Side-chain swaps in a minibinder for barley plastocyanin

The target is chloroplast plastocyanin from barley (Hordeum vulgare), a copper protein that carries electrons in photosynthesis.

Target sequence: QDVLLGANGGVLVFEPNDFSVKAGETITFKNNAGYPHNVVFDEDAVPSGVDVSKISQEEYLTAPGETFSVTLTVPGTYGFYCEPHAGAGMVGKVTVN

Starting binder, 79 residues: GSSRKRSARDEKVYRRLRRLARRLARELPPEDREEYLRKAREIIENWADGGISQEEAIERLVTLKRRMARAAALRAAAQ

Structure prediction before any mutation:
């Protein structure tokens, strides 16, 4: 599952911002536009027992084409956001089946 | 003003901004890095004091680096 960090034209969104994956499927976030970005999972919006510090990319991605990949193993819904751009609505949800 | 008690989240953001600044400084010629880091510190402290948002601090750090890199390239081309 590929996810753009910033849509073409510099729109501050994850693209897609709502999707599903199988447990253990790799999710790859690619720094596309409007960087820098990060990917922070919301500790109040993940399945019980998930350690968000182990799945988040808190350091900023600054270079075009830079990527972050993660695998999620606990089924459920995971909320995430770009911390500097959350106020602009750069938030997302992934459902792990 | 007075340094307020920083939350654990705010300390993490502070360190992250400092690491970003150091990474951006390395993209500049060695002779420009000290000036960049000095100005970057002012930007980060403005965030820490509540004067600008995290988003604005990042934007200023990146914009400053691009501007200084362009100036360095112009100086090199003039030699």
């Amino acid at each position: 599952q590929d996810v753009l960090l910033g849509a073409n034209g510099g729109v501050l969104v994850f693209e897609p911002n709502d999707f599903s994956v199988k447990a253990g499927e790799t999710i790859t976030f690619k720094n596309n536009a409007g960087y820098p970005h990060n990917v922070v999972f919301d500790e109040d919006a993940v399945p019980s027992g998930v350690d968000v510090s182990k799945i988040s990319q808190e350091e900023y991605l600054t270079a075009p084409g830079e990527t972050f990949s993660v695998t999620l193993t606990v089924p459920g819904t995971y909320g995430f956001y770009c911390e500097p751009h959350a106020g602009a609505g750069m938030v997302g949800k992934v459902t792990v089946n | 003003g007075s340094s307020r008690k920083r939350s654990a989240r705010d300390e993490k953001v502070y360190r992250r901004l400092r690491r970003l600044a150091r990474r951006l400084a390395r993209e500049l010629p060695p002779e420009d890095r000290e000036e960049y880091l000095r100005k970057a510190r002012e930007i980060i402290e403005n965030w820490a004091d509540g004067g600008i948002s995290q988003e604005e601090a990042i934007e200023r750090l990146v914009t400053l680096k691009r501007r200084m890199a362009r100036a360095a390239a112009l100086r090199a081309a003039a030699q």

The site on the target consists mostly of loops. It includes nonpolar L12, P36 and P84, aromatic Y35, Y60 and H85, polar T62, and acidic E58, E59, E66 and E83.

All structures and binding outcomes here come from computation, and none has been measured. Swaps always refer to the binder. The starting design is the current lead at the outset, and it cannot be placed reliably on the target.

Problem 1. What does V13N+L20K+Q54R do to predicted binding?

Solution. It stays just as poor. Helices 1 and 3 become more polar and more positive, but the binder finds no dependable position.

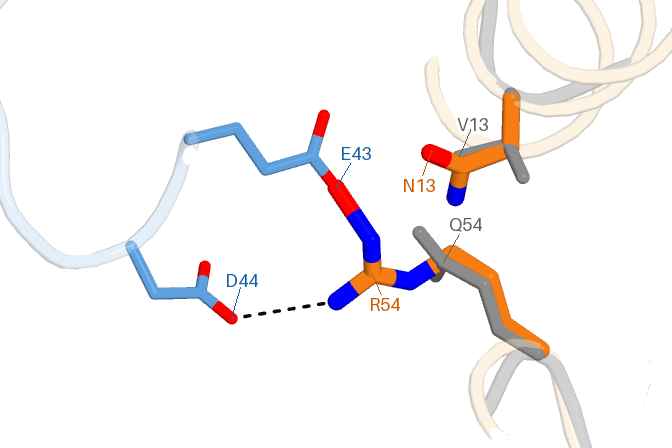
Q54R and V13N near target E43 and D44, with the old binder laid onto the new pose, old side chains gray, new ones orange and target residues blue. Throughout, dashed lines are the polar contacts of just the one model drawn; only those that persist from model to model count as bonds in the text.

Problem 2. How does R18K+E42L+R70A fare?

Solution. It is predicted to bind equally poorly. Keeping a charge in helix 1 while removing charges from helices 2 and 3 leaves the placement uncertain.

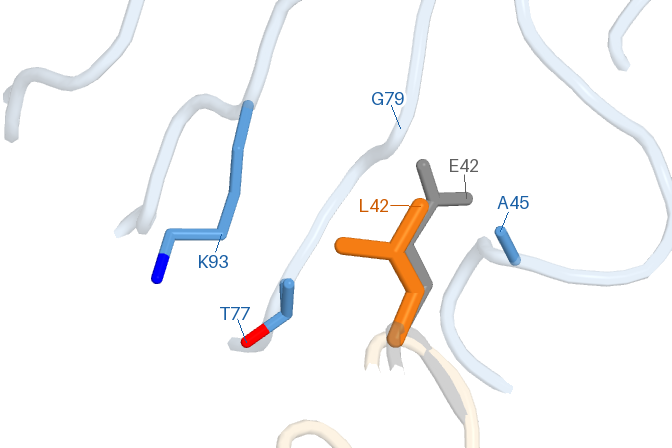
E42L near target A45, T77, G79 and K93, with the old binder overlaid on the new pose.

Problem 3. Does R23N change anything?

Solution. Computed binding remains as low as before. A short neutral amide replaces a long cation in helix 1, and there is still no trustworthy interface.

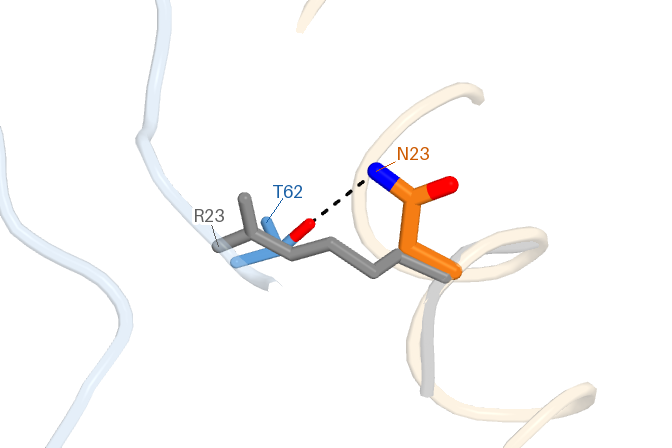
R23N near target T62, with the old binder overlaid on the new pose.

Problem 4. What follows from L20V?

Solution. The design is predicted to bind no better. This helix 1 side chain shrinks while staying nonpolar, and the pose remains unresolved.

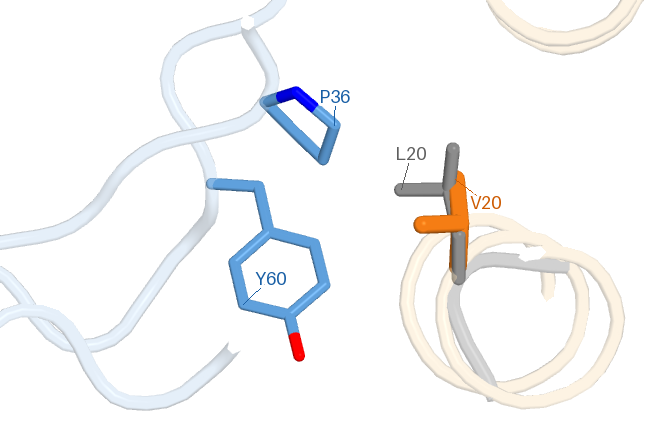
L20V near target P36 and Y60, with the old binder overlaid on the new pose.

Problem 5. What is the effect of I58F?

Solution. Predicted binding is equally poor. An aromatic ring replaces a branched side chain in helix 3 without settling the binder's position.

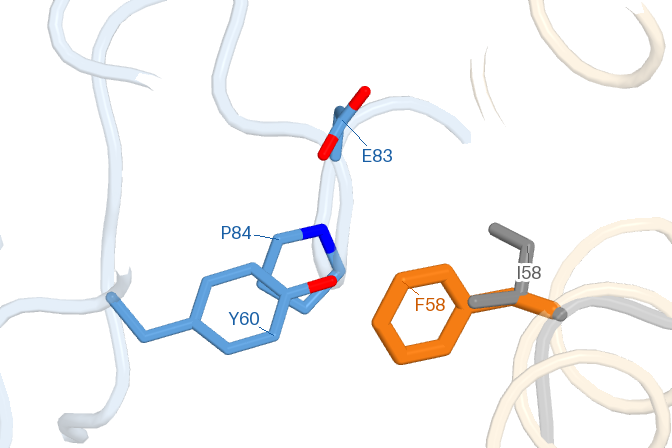
I58F near target Y60, E83 and P84, with the old binder overlaid on the new pose.

Problem 6. How does P30E compare with the current lead?

Solution. Computed binding is about the same. Exchanging rigid proline for flexible, acidic glutamate in helix 2 yields no reliable contacts to interpret.

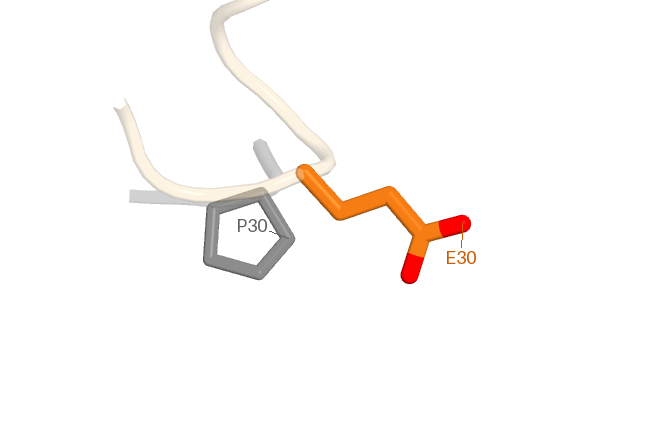
P30E, with no target residue close enough to draw.

Problem 7. What happens with V13Y+E55F+I58H?

Solution. It is predicted to bind as poorly as the start, which remains the current lead. Rings added to helices 1 and 3 leave the docking in doubt.

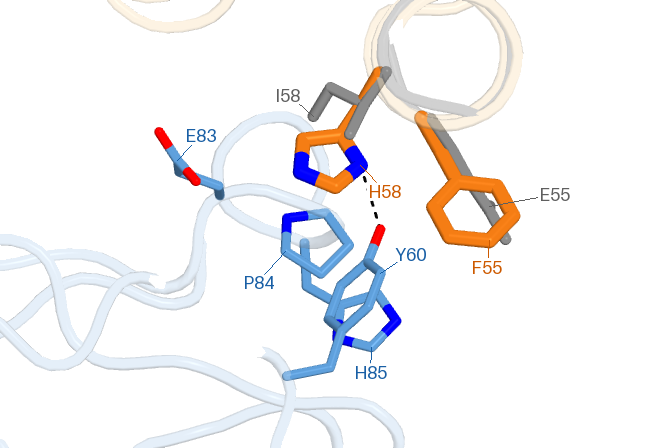
I58H and E55F near target Y60, E83, P84 and H85, with the old binder overlaid on the new pose.

Problem 8. What does Q54L do?

Solution. Computed binding goes up, and this design becomes the current lead. The binder now has a credible pose, with its L54 in helix 3 resting against target E83 and P84. Leucine probably suits the proline ring and the glutamate's carbon stem better than polar glutamine does, or the arginine included in trial 1.

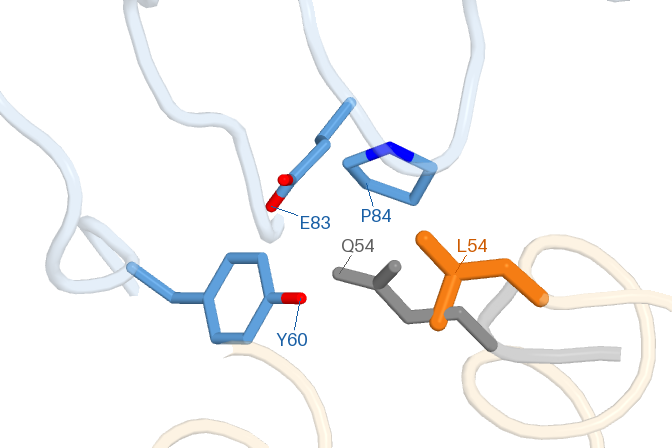
Q54L near target Y60, E83 and P84.

Problem 9. With L54 in place, how does R19Y+R23G+E55Y fare?

Solution. It is predicted to bind worse and is set aside. Binder Y19 still touches target E59 but lacks arginine's salt bridge. Binder G23 loses the hydrogen bond to the target's Y60 backbone, while position 55 stays against target H85. The lost polar contacts on helix 1 are plausible causes, as is glycine's tendency to loosen helices, but the trial does not separate them.

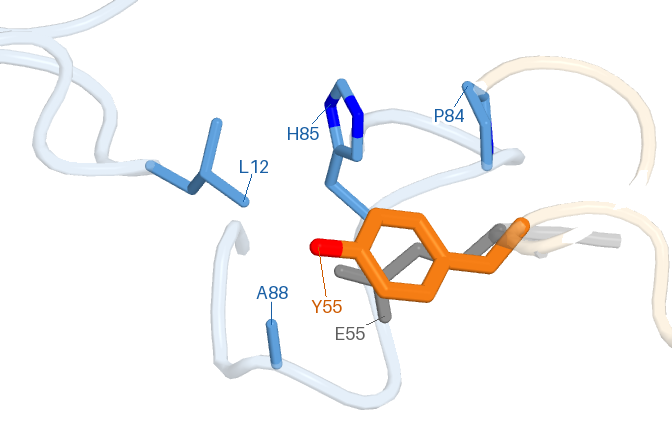
E55Y near target L12, P84, H85 and A88.

Problem 10. What comes of R9Y+V13W+E55V?

Solution. Computed binding goes down sharply, so the current lead stands. Beforehand, binder R9 forms a salt bridge with target E83, binder V13 grazes target Y60 and E83, and binder E55 meets target H85. Afterward, no reliable pose remains. Lost charge pairing or tryptophan's bulk could be responsible, though no single swap can be blamed.

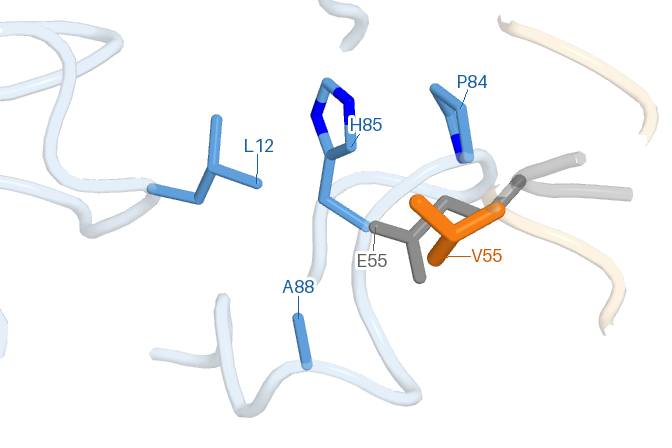
E55V near target L12, P84, H85 and A88.

Problem 11. What is the result of R23K+E59D+V62A?

Solution. The design is predicted to bind far more tightly and becomes the current lead. Binder K23 keeps the hydrogen bond to the target's Y60 backbone, adding contact with target T62 and a salt bridge to target E66. In helix 3, binder A62 lies against target P36 as valine did, and binder D59, like the glutamate before it, has no lasting contact.

The pose also shifts, so binder L24 packs against target T62 and binder E27 hydrogen-bonds to it. Lysine's charge pairing and alanine's smaller size may together seat helix 1 better, but the credit belongs to the set.

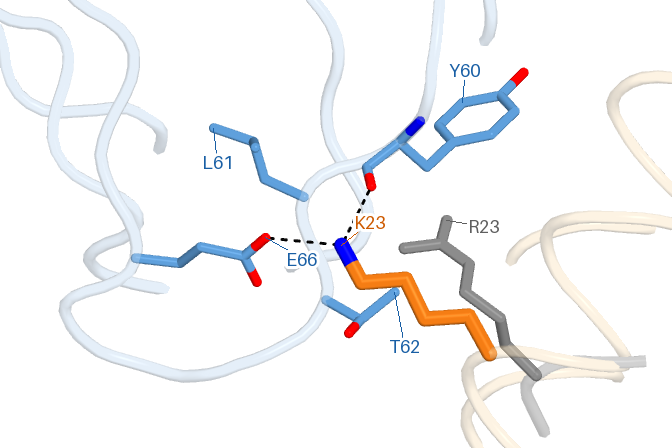
R23K near target Y60, L61, T62 and E66.

Problem 12. What does I58F do in this background?

Solution. Predicted binding is far weaker, and isoleucine stays. Binder I58 nestles among target P36, Y60 and P84, whereas the phenylalanine variant cannot be placed with confidence. The larger, flat ring probably fits this hydrophobic patch badly. In trial 5 there was no dependable pose to lose.

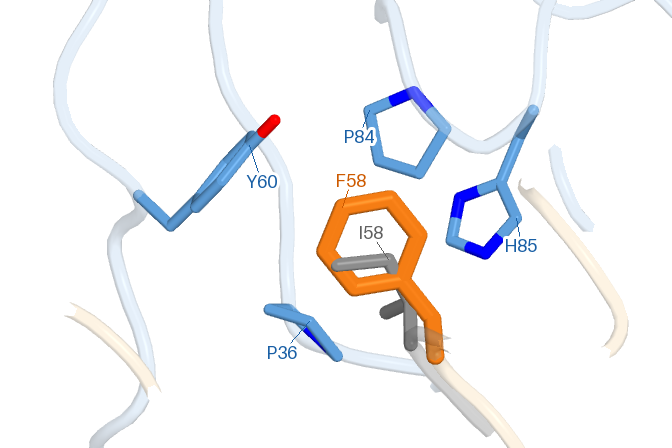
I58F near target P36, Y60, P84 and H85.

Problem 13. How does V13R compare?

Solution. It is predicted to bind better and becomes the current lead. Where valine only brushes target E83, binder R13 lies against it and forms a salt bridge. Reach combined with positive charge likely explains the gain, a combination missing from the asparagine, tyrosine and tryptophan tried here earlier. Target Y35 also gains a hydrogen bond from binder D59 and contact with binder A62.

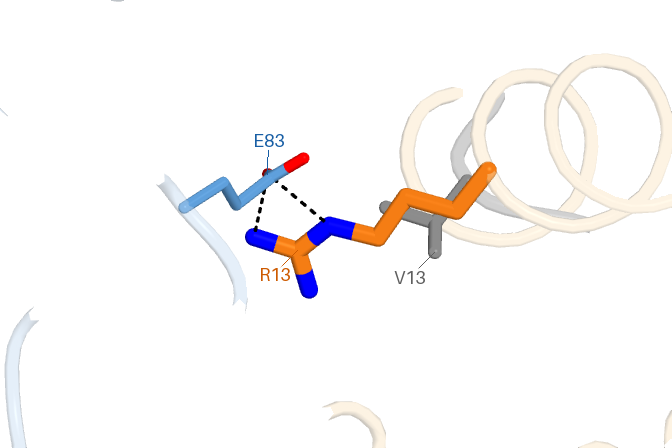
V13R near target E83.

Problem 14. What does E55Y do on its own?

Solution. Computed binding hardly moves, so the swap is not kept. Tyrosine retains contact with target H85 and reaches target L12, while binder R19 gains packing against target E59. The contacts do not explain the lack of benefit. The result does hint that the other swaps caused the decline in trial 9, although the background differs.

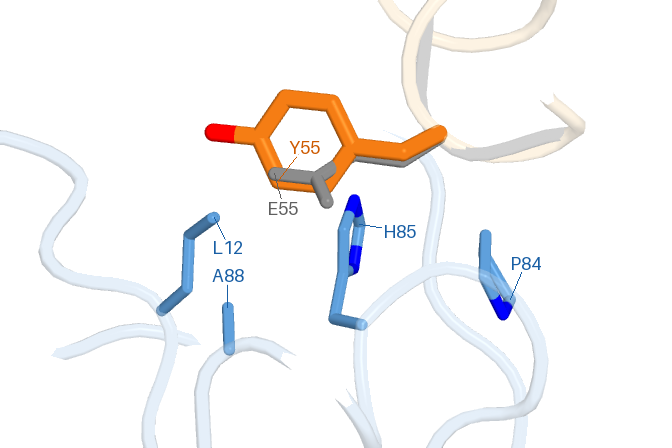
E55Y near target L12, P84, H85 and A88.

Problem 15. Does R19K matter?

Solution. The design is predicted to bind about as well, and the current lead is unchanged. Lysine preserves the salt bridge to target E59 and also packs against it, suggesting that either cation serves. Meanwhile binder R16 loses its hydrogen bond to the target's E58 backbone and its contact with target Y60, which may offset any gain.

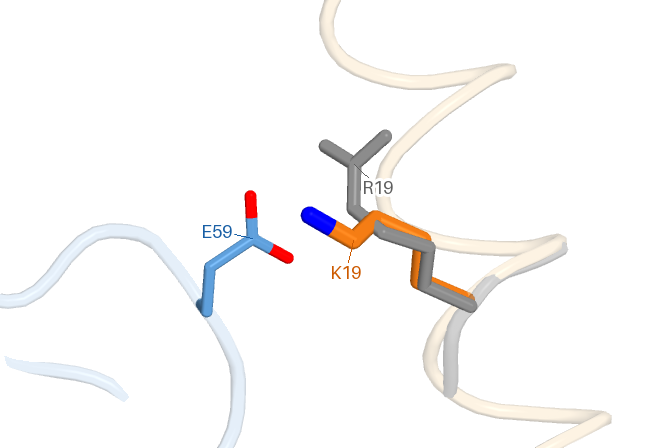
R19K near target E59.

Problem 16. How does R16N+E27K+E55F fare?

Solution. It is predicted to bind much more weakly and is dropped. Binder N16 keeps the backbone hydrogen bond to target E58 and contact with target E59 and Y60, but gives up arginine's salt bridges to target E58 and E83. Binder K27 merely skims target T62, where glutamate made a hydrogen bond. Binder F55 touches target L12 as well as H85.

Elsewhere, binder K23 and L24 lose their packing against target T62, and K23 its salt bridge to target E66. New bridges from binder R9 to target E83 and binder K12 to target E58 do not compensate. A loosened helix 1 is the likely cause, though no swap is tested alone.

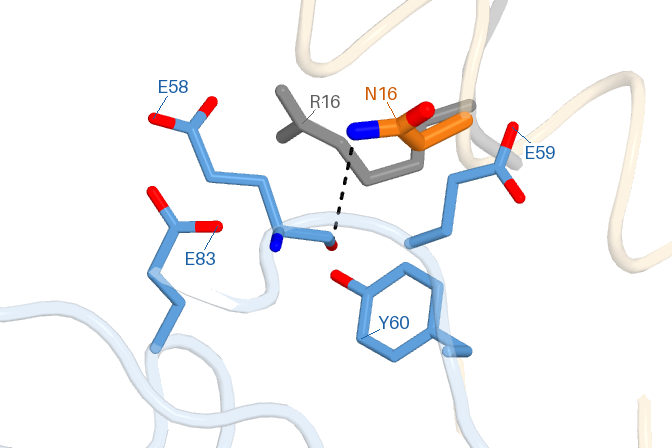
R16N near target E58, E59, Y60 and E83.

The best design overall comes from trial 13 and carries V13R+R23K+Q54L+E59D+V62A. It is predicted to bind far better than the start, with a confidently modelled interface.

Final sequence: GSSRKRSARDEKRYRRLRRLARKLARELPPEDREEYLRKAREIIENWADGGISLEEAIDRLATLKRRMARAAALRAAAQ

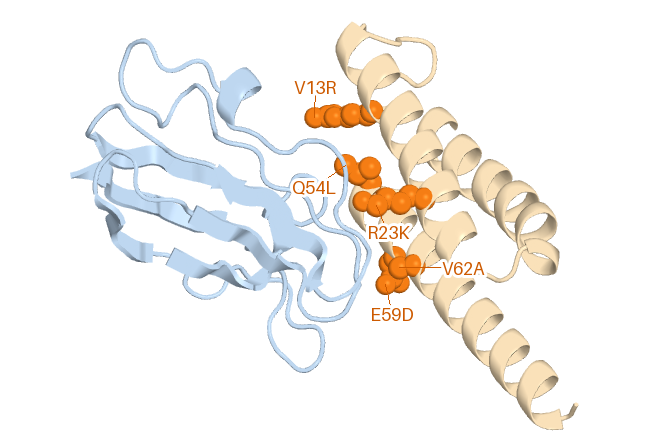
The whole final complex, with the target pale blue, the binder pale orange and side chains that differ from the start as orange spheres.

The predictions favor a binder whose helix 1 offers long, positive side chains to the target's acids: R13 to E83, R16 to E58 and E83, arginine or lysine at 19 to E59, and K23 to E66. On the same helix, nonpolar L20 covers target P36 and Y60, while L24 and hydrogen-bonding E27 meet target T62.

On binder helix 3, they favor aliphatic side chains: L54 against target E83 and P84, I58 among target Y35, P36, Y60 and P84, and small A62 beside target Y35 and P36. Binder D59 adds a hydrogen bond to target Y35, and position 55 accepts glutamate or tyrosine. They argue against phenylalanine at binder position 58 and, on the evidence of combined swaps only, against stripping helix 1 of its salt bridges and hydrogen bonds to the target.